# Antibody Fv design against a VRR-NUC domain-containing protein

The target is a bacterial VRR-NUC domain-containing protein.

Target sequence: MKESEIQAQIRDYLRWTGWFVVKIHQSLGSYRGIADLYALRDGQHVWIEVKRPDGRQSEYQKRFQRDIEKHGGTYILARSVADVEHLAGEKQLQLDRR

Starting Fv, numbered sequentially along each chain: VH: QVQLVQSGAEVKKPGSSVKVSCKASGGTFRNYAISWVRQAPGQGLEWMGGIIPSNGITNYAQKFQGRVTITADESTSTAYMELSSLRSEDTAVYYCARGDQPYKFPFAIWGQGTMVTVSS VL: DIQMTQSPSTLSASVGDRVTITCRASRDIDNYLAWYQQKPGKAPKLLIYLANTLQSGVPSRFSGSGSGTEFTLTISSLQPDDFATYYCQQNWNGPSLTFGGGTKVEIK

Structure prediction before any mutation:
């Protein structure tokens, strides 16, 4: 399965289960090694790097992961939807949408 | 080779409810999103909502919110769609559909359809 | 919900013609678009997903293109089996999976 197909399935799963998901497009001004997806739900923030089963993080991607985790953030290296299934969790009462 | 087999045609009176079943065979059930899509005679396809059986999380199209309830039973590999307060405009063929891989949403696999006729 | 607009609603064509059907989204959906074919009395059949990825078993004369808000389905050389109604569907907003209104391809 192509990496782009894995990413689409992860995005669809997360959005189905209540996450606001942003696809990160890298450009010249982007933080080097930034993750593919950013997800937000009820104040919870998750950075998700998508790889094929045999894919590896670059050194820049490993550095980004360490920087996120050092600052108390959550980073997931995902090779399938299975790696993000736990993010569904128990559905919480939605807050007022202002 | 996965099959989705739906319950038979129904004739209903306005104001009543209908519950259509969709039984999956030939593979795992729990991690495949099941959607319901309807088609009124001579009209286009209309997504109603869906469910992921393993966690029971549902989503409904805004048009049907409040009238549709979608459930799934892992023990029988069966999804259900119940539409309440039926009107003549609800006369349609109702399909269940799913992807060909876990959590995949483009609908590669479809049930045969269930005709629901709402008439006085 | 994201609105999907197909054009034309009806198209007359002959065997061998190049046929192009368009679909527009009311907002940017990246490449999260699928195309389906439906014949009278039958369930729809998935042709293309992720805008341009051909579903297994679909003839190569079918192709898809586009991203963002504008998408096309192309049949390079129309065959007798291709007279049908075609639907686009967005799956960018996972909680809502809206279809276009359909394009009926008829024999000229």
């Amino acid at each position: 399965m192509k990496e782009s197909e894995i990413q689409a399935q992860i995005r669809d799963y997360l959005r189905w289960t209540g996450w606001f998901v942003v696809k990160i497009h890298q450009s010249l001004g982007s933080y080097r090694g930034i993750a593919d997806l950013y997800a937000l739900r009820d104040g919870q923030h998750v950075w998700i790097e998508v790889k094929r089963p045999d894919g590896r993080q670059s050194e820049y991607q490993k550095r980004f992961q360490r920087d996120i985790e050092k600052h108390g953030g959550t980073y997931i290296l995902a090779r399938s939807v299975a790696d993000v299934e736990h993010l569904a969790g128990e559905k919480q009462l939605q807050l007022d949408r202002r | 080779q996965v099959q989705l087999v739906q319950s038979g045609a129904e004739v209903k009176k306005p104001g009543s409810s209908v519950k259509v079943s969709c039984k999956a065979s030939g593979g795992t059930f729990r991690n495949y999103a099941i959607s319901w899509v309807r088609q009124a005679p001579g009209q286009g396809l209309e997504w109603m909502g869906g469910i992921i059986p393993s966690n029971g999380i549902t989503n409904y199209a805004q048009k049907f919110q409040g009238r549709v309830t979608i459930t799934a039973d892992e023990s029988t590999s069966t999804a259900y769609m119940e539409l309440s307060s039926l009107r003549s405009e609800d006369t349609a063929v109702y399909y269940c559909a799913r992807g060909d891989q876990p959590y995949k949403f483009p609908f590669a696999i479809w049930g045969q359809g269930t005709m629901v006729t709402v008439s006085s | 919900d994201i609105q999907m607009t197909q054009s034309p609603s009806t198209l007359s064509a002959s065997v061998g013609d190049r046929v192009t059907i368009t679909c527009r989204a009311s907002r940017d959906i990246d490449n999260y678009l699928a195309w389906y074919q439906q014949k009278p009395g039958k369930a729809p059949k998935l042709l293309i997903y992720l805008a341009n990825t051909l579903q297994s078993g679909v003839p190569s004369r079918f192709s898809g293109s586009g991203s963002g808000t504008e998408f096309t389905l192309t049949i390079s050389s129309l065959q007798p089996d291709d007279f049908a109604t075609y639907y686009c569907q967005q799956n960018w907003n996972g909680p809502s999976l809206t279809f276009g209104g359909g394009t009926k391809v008829e024999i000229k």

All structures and binding effects described here come from computation rather than measurement.

## 1. VL Leu50 to Tyr

Swapping VL Leu50 for Tyr leaves predicted binding about the same. Both side chains rest against target Glu5 and Ala8, so the larger ring finds no new partner. The starting Fv remains the working design.

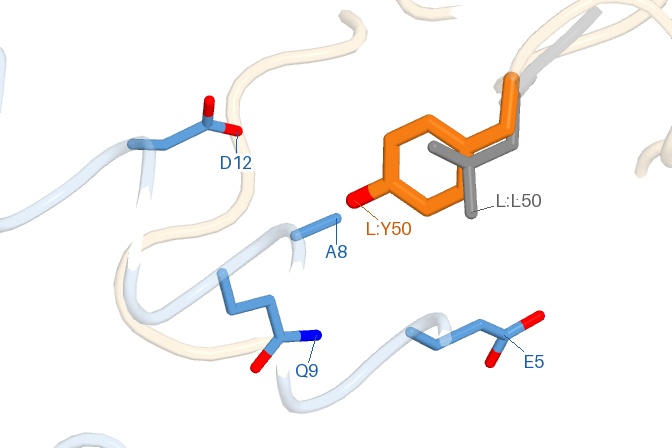
VL Leu50 to Tyr near target Glu5, Ala8, Gln9 and Asp12, with the old side chain gray, the new one orange and target residues blue. Each close-up shows one of several predicted models, with close polar atoms joined by dashes; the text follows the consensus of the predictions, so the two can differ.

## 2. VH Gln101 to Tyr and VL Pro95 to Tyr

Together, VH Gln101 to Tyr and VL Pro95 to Tyr are computed to be neutral. VH Tyr101 trades a hydrogen bond with target Gln9 for packing against Met1, while VL Tyr95 lies against target Arg15 as the proline does. VL Asn91 loses its backbone hydrogen bond to target Arg11. Neither swap is kept.

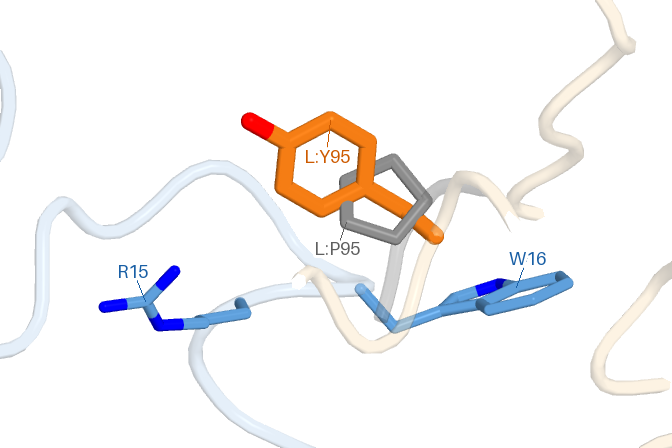
VL Pro95 to Tyr beside target Arg15 and Trp16.

## 3. VL Pro95 to Val

With VL Pro95 changed to Val, the predicted effect is negligible. Valine only grazes target Arg15, suggesting that the proline's closer packing there contributes little. The working design is unchanged.

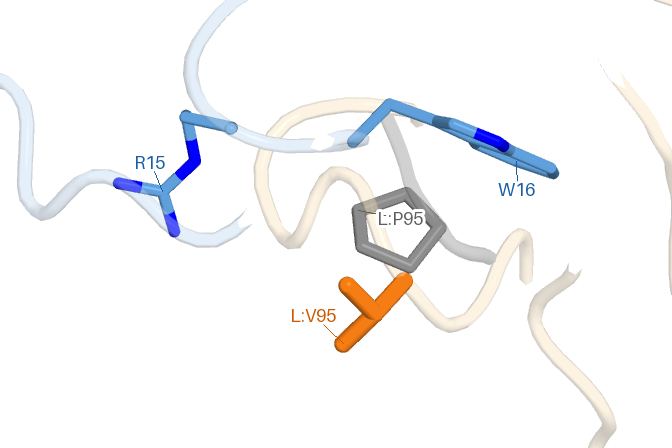
VL Pro95 to Val with target Arg15 and Trp16.

## 4. VH Asn55 to Met

VH Asn55 to Met makes no appreciable difference to predicted binding. In CDR-H2, the asparagine only brushes target Tyr13, Thr17 and Ala88, whereas the longer, nonpolar methionine packs against Tyr13 and Ala88. However, VH Ile52 loses contact with Tyr13, so one contact may simply replace another. VL Gly94 gains a backbone hydrogen bond to target Arg15, and VL Asn91 loses its bond to Arg11. Asn55 stays.

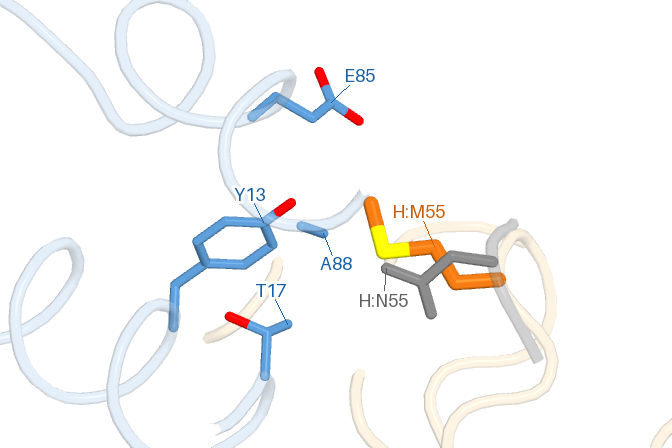
VH Asn55 to Met among target Tyr13, Thr17, Glu85 and Ala88.

## 5. VL Pro95 to Ile

The candidate with VL Pro95 to Ile is predicted to bind about as tightly as the working design. Packing moves from target Arg15 to Trp16. An indole is a reasonable partner for isoleucine, but the exchange appears even, and proline is retained.

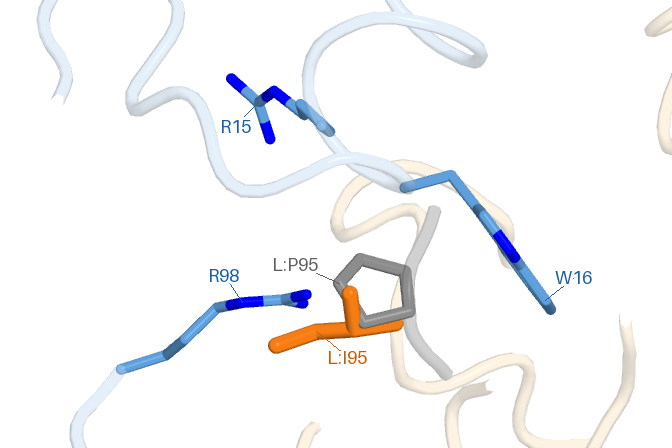
VL Pro95 to Ile near target Arg15, Trp16 and Arg98.

## 6. VH Ile52 to Val and VL Tyr32 to Gln

Pairing VH Ile52 to Val with VL Tyr32 to Gln is computed to change little. The shorter valine keeps target Trp16 but leaves Tyr13, which now hydrogen-bonds to VH Asn55. In CDR-L1, Tyr32 packs against target Ala8 and Arg11 and hydrogen-bonds to the latter; glutamine bonds to Asp12 and Arg15 instead. VL Asn91 and Trp92 lose their backbone bonds to Arg11. Gains and losses may cancel, and both swaps are dropped.

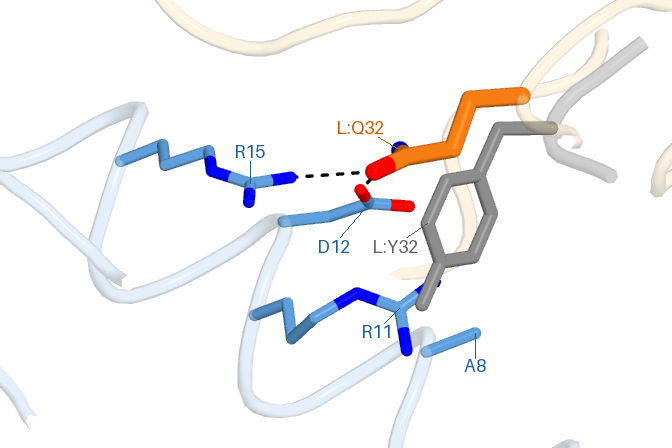
VL Tyr32 to Gln with target Ala8, Arg11, Asp12 and Arg15.

## 7. VL Trp92 to Thr

For VL Trp92 to Thr, the predicted effect is close to none. This CDR-L3 tryptophan packs against target Arg11 and Arg15 and bonds to both through its backbone, while threonine only skims Asp12 and Arg15. The VL Asn91 bond to Arg11 also goes. The contacts do not explain why these losses cost so little. Trp92 stays.

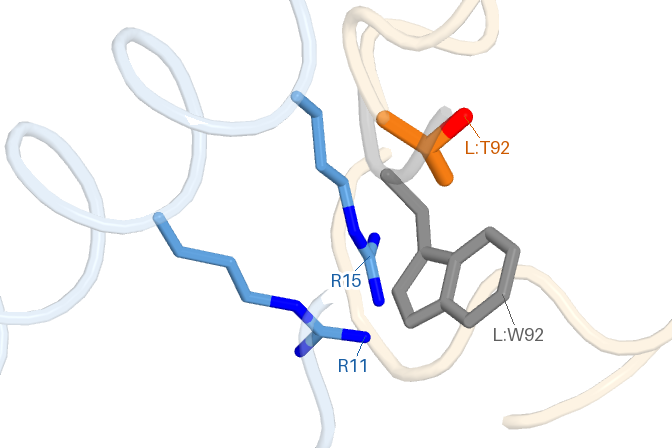
VL Trp92 to Thr beside target Arg11 and Arg15.

## 8. VH Phe105 to Trp

Replacing VH Phe105 with Trp is computed to be neutral. Either ring sits against target Asp12 and Trp16, and VL Asn91 again loses its bond to Arg11. Extra aromatic surface seems to offer nothing at this CDR-H3 position, and the swap is set aside.

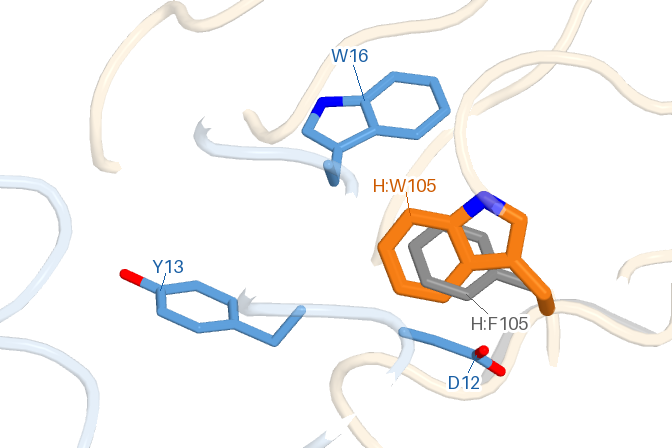
VH Phe105 to Trp near target Asp12, Tyr13 and Trp16.

## 9. VH Asn59 to Trp

VH Asn59 to Trp leaves predicted binding roughly level. Asparagine packs against target Trp16 and hydrogen-bonds to its backbone. Tryptophan gives up that bond but also reaches target Leu93 and Leu95, and the Fv shifts position. VH Trp47 moves from Trp16 to Leu95, VH Ile52 leaves Trp16, and VH Ile57 loses its backbone bond to it. Meanwhile, VH Ala33 meets Trp16 and VH Asn55 bonds to Tyr13. The new contacts may offset those lost, and the swap is not adopted.

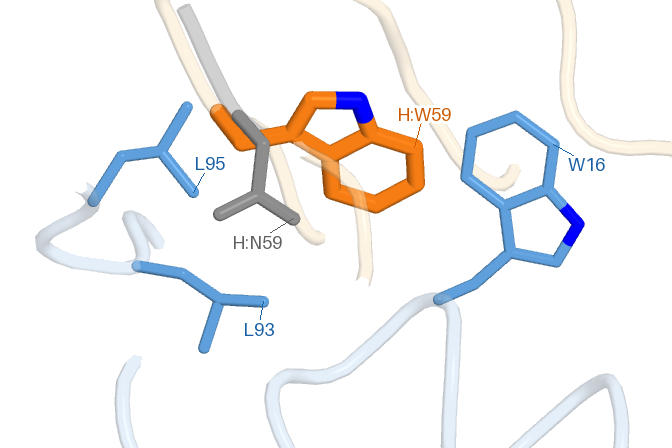
VH Asn59 to Trp with target Trp16, Leu93 and Leu95, the old binder overlaid on the new pose.

## 10. VL Tyr32 to Leu

Changing VL Tyr32 to Leu has no clear predicted effect. Leucine lacks the tyrosine's reach and hydroxyl and makes only glancing contact with the target. The backbone bonds from VL Asn91 and Trp92 to target Arg11 disappear, but VL Asp30 forms a salt bridge with it, perhaps compensating. The working design keeps Tyr32.

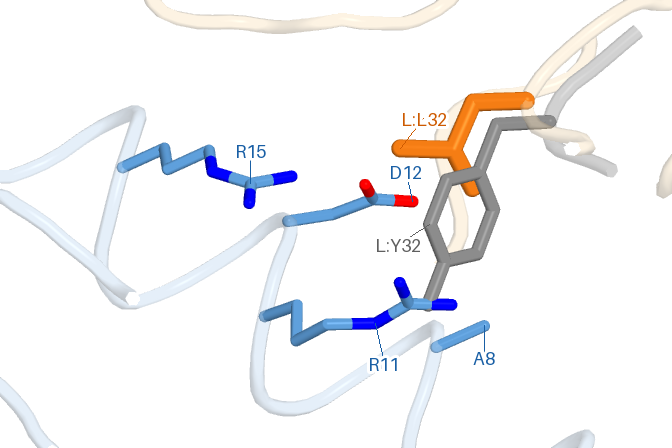
VL Tyr32 to Leu among target Ala8, Arg11, Asp12 and Arg15.

## 11. VH Asn59 to Lys and VL Tyr32 to Phe

The combination of VH Asn59 to Lys and VL Tyr32 to Phe is computed to be about even with the working design. Both lose a hydrogen bond but keep their packing, lysine against target Trp16 and phenylalanine against Ala8, Arg11 and now Asp12. VL Asp30 switches its salt bridge from target Lys23 to Arg11, which loses its bonds to VL Asn91 and Trp92. VL Asn93 bonds to the Asp12 backbone, and VH Phe105 reaches Tyr13. This network seems able to rearrange at little cost. Neither swap carries forward.

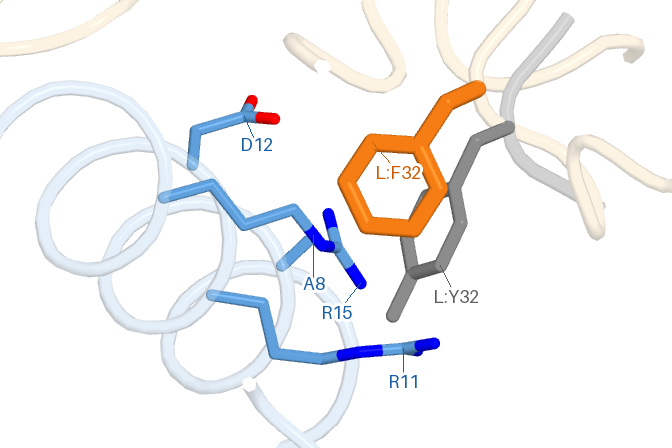
VL Tyr32 to Phe beside target Ala8, Arg11, Asp12 and Arg15.

## 12. VH Asn31 to Arg

With VH Asn31 swapped for Arg, the Fv is predicted to bind more tightly. The CDR-H1 asparagine has no consistent target contact, whereas arginine packs against target Glu85 and forms a salt bridge with it. Its length and positive charge probably account for the gain, recruiting an idle position. VL Asn93 and the VL Gly94 backbone also bond to target Arg15, while VL Asn91 releases Arg11. This candidate becomes the working design.

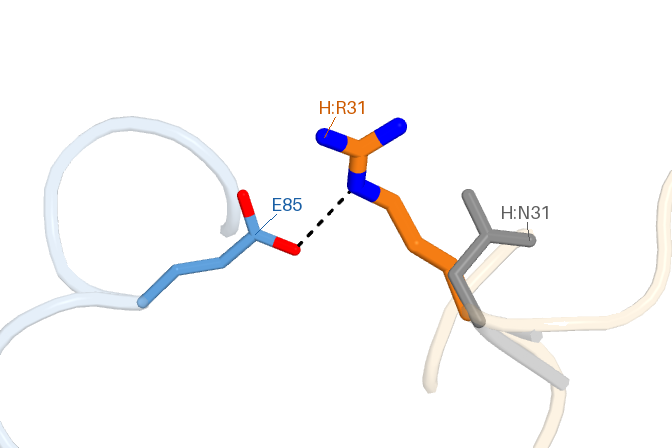
VH Asn31 to Arg with target Glu85.

## 13. VH Phe105 to Leu and VL Asn91 to Thr

For VH Phe105 to Leu together with VL Asn91 to Thr, the predicted effect is positive. Leucine preserves the packing against target Asp12 and Trp16 and adds a backbone hydrogen bond to Asp12. VL Asn91, which bonds to Asp12 in the working design, gives way to a threonine that hardly reaches the target. The VH Pro102 backbone gains a bond to target Gln9 as VH Lys104 leaves it, and VL Pro95 packs against Arg15.

Smaller side chains may let the CDR-H3 backbone settle against the target helix, though neither swap can be credited alone. Both join Arg31 in the working design.

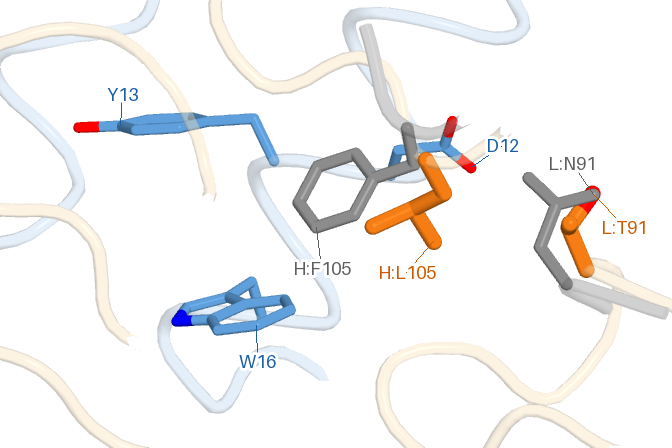
VH Phe105 to Leu and VL Asn91 to Thr near target Asp12, Tyr13 and Trp16.

## 14. VH Pro106 to Asp

VH Pro106 to Asp is computed to be favorable. Proline only grazes target Asp12, and aspartate has no lasting target contact, so the contacts do not explain the gain. Removing proline's backbone constraint might help CDR-H3 take a suitable shape, but that is conjecture. Asp106 enters the working design.

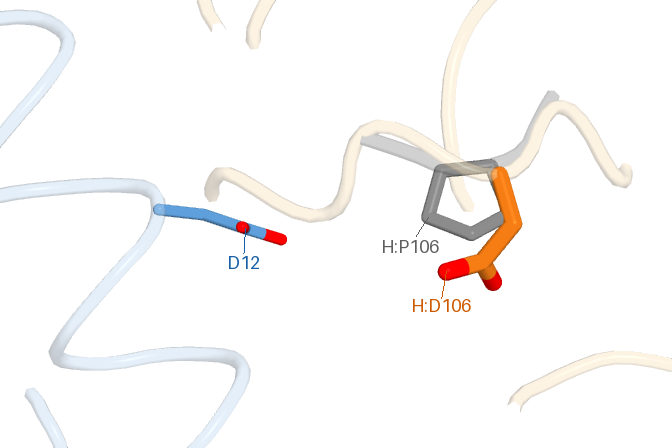
VH Pro106 to Asp with target Asp12.

## 15. VH Asn59 to Ile and VL Pro95 to Tyr

The candidate combining VH Asn59 to Ile and VL Pro95 to Tyr is predicted to bind much more weakly. Isoleucine packs against target Trp16 and Leu93 but cannot supply asparagine's side-chain hydrogen bond. Tyrosine leaves the proline's partners, target Arg15 and Trp16, for Gly18 and Leu95. The Fv shifts, VH Ile57 loses both its packing and its backbone bond to Trp16, and VH Gln101 leaves Met1. New contacts with target Tyr13 and Gln9 apparently fail to compensate.

A loosened hold on Trp16 is a plausible cause, but an incomplete one, since candidate 9 disturbs that region without penalty. VL Tyr95 is also tolerated in candidate 2, so the cost may lie with Ile59, the pairing or the changed background. Both swaps are discarded.

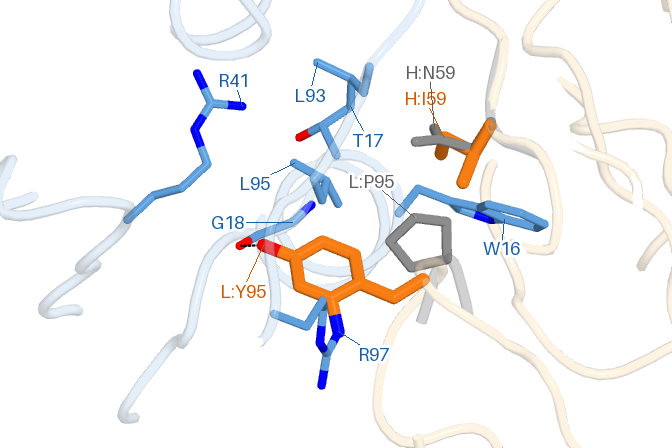
VH Asn59 to Ile and VL Pro95 to Tyr near target Trp16, Thr17, Gly18, Leu93 and Leu95, the old binder overlaid on the new pose.

## 16. VH Ile57 to Val

Shortening VH Ile57 to Val leaves predicted binding essentially unchanged. Valine keeps the backbone bond to target Trp16 and the packing against Trp16 and Thr17, losing only Gln94. That outer contact seems dispensable. Ile57 stays.

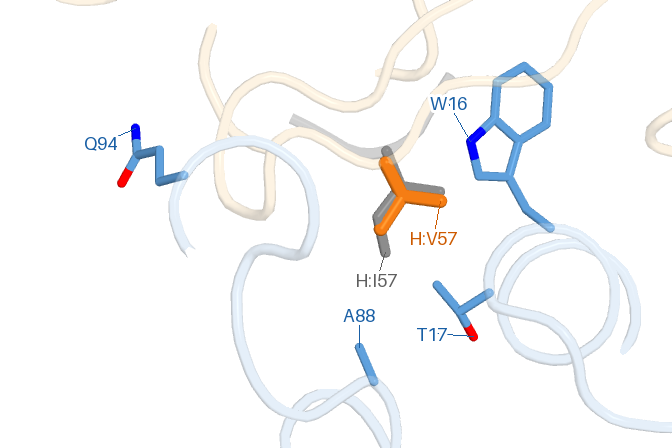
VH Ile57 to Val with target Trp16, Thr17, Ala88 and Gln94.

## 17. The resulting design and what the target favors

Candidate 14 is the best overall, carrying VH Arg31, Leu105 and Asp106 with VL Thr91. It is predicted to bind much more tightly than the starting Fv, and its interface is modelled with confidence.

Final Fv: VH: QVQLVQSGAEVKKPGSSVKVSCKASGGTFRRYAISWVRQAPGQGLEWMGGIIPSNGITNYAQKFQGRVTITADESTSTAYMELSSLRSEDTAVYYCARGDQPYKLDFAIWGQGTMVTVSS VL: DIQMTQSPSTLSASVGDRVTITCRASRDIDNYLAWYQQKPGKAPKLLIYLANTLQSGVPSRFSGSGSGTEFTLTISSLQPDDFATYYCQQTWNGPSLTFGGGTKVEIK

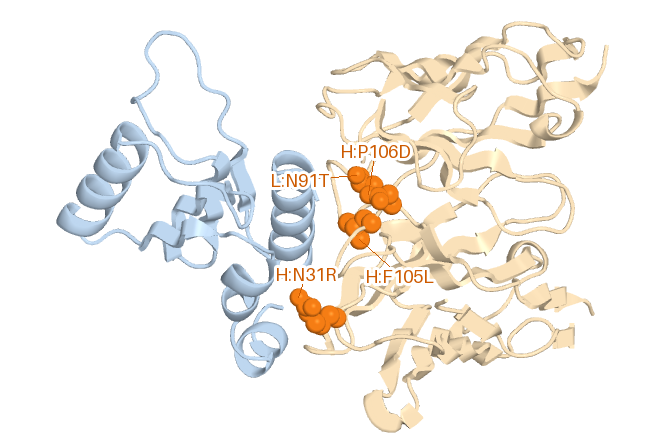
The final complex, with the target pale blue, the binder pale orange and side chains that differ from the start as orange spheres.

The predictions favor a binder that surrounds target Trp16 with nonpolar surface, here VH Ala33, Trp47, Ile52, Ile57 and Leu105 plus VL Pro95, with hydrogen bonds from VH Asn59 and the VH Ile57 backbone. At target Glu85, they favor a long, positive side chain at VH 31, alongside VH Tyr103, which bonds to Glu85 and covers Tyr13 and Val81. In CDR-H3, they favor Leu105 paired with a small VL Thr91, and Asp over Pro at VH 106.

VL supplies aromatic packing against target Arg11, hydrogen bonds to Glu5 and Arg15, and an aspartate for Lys23, though VL 32 and 92 tolerate quite different side chains. Added bulk at VL 50 or VH 55, 59 and 105 brings no predicted gain. The change to avoid is VH Ile59 combined with VL Tyr95, which displaces the modelled hold on Trp16.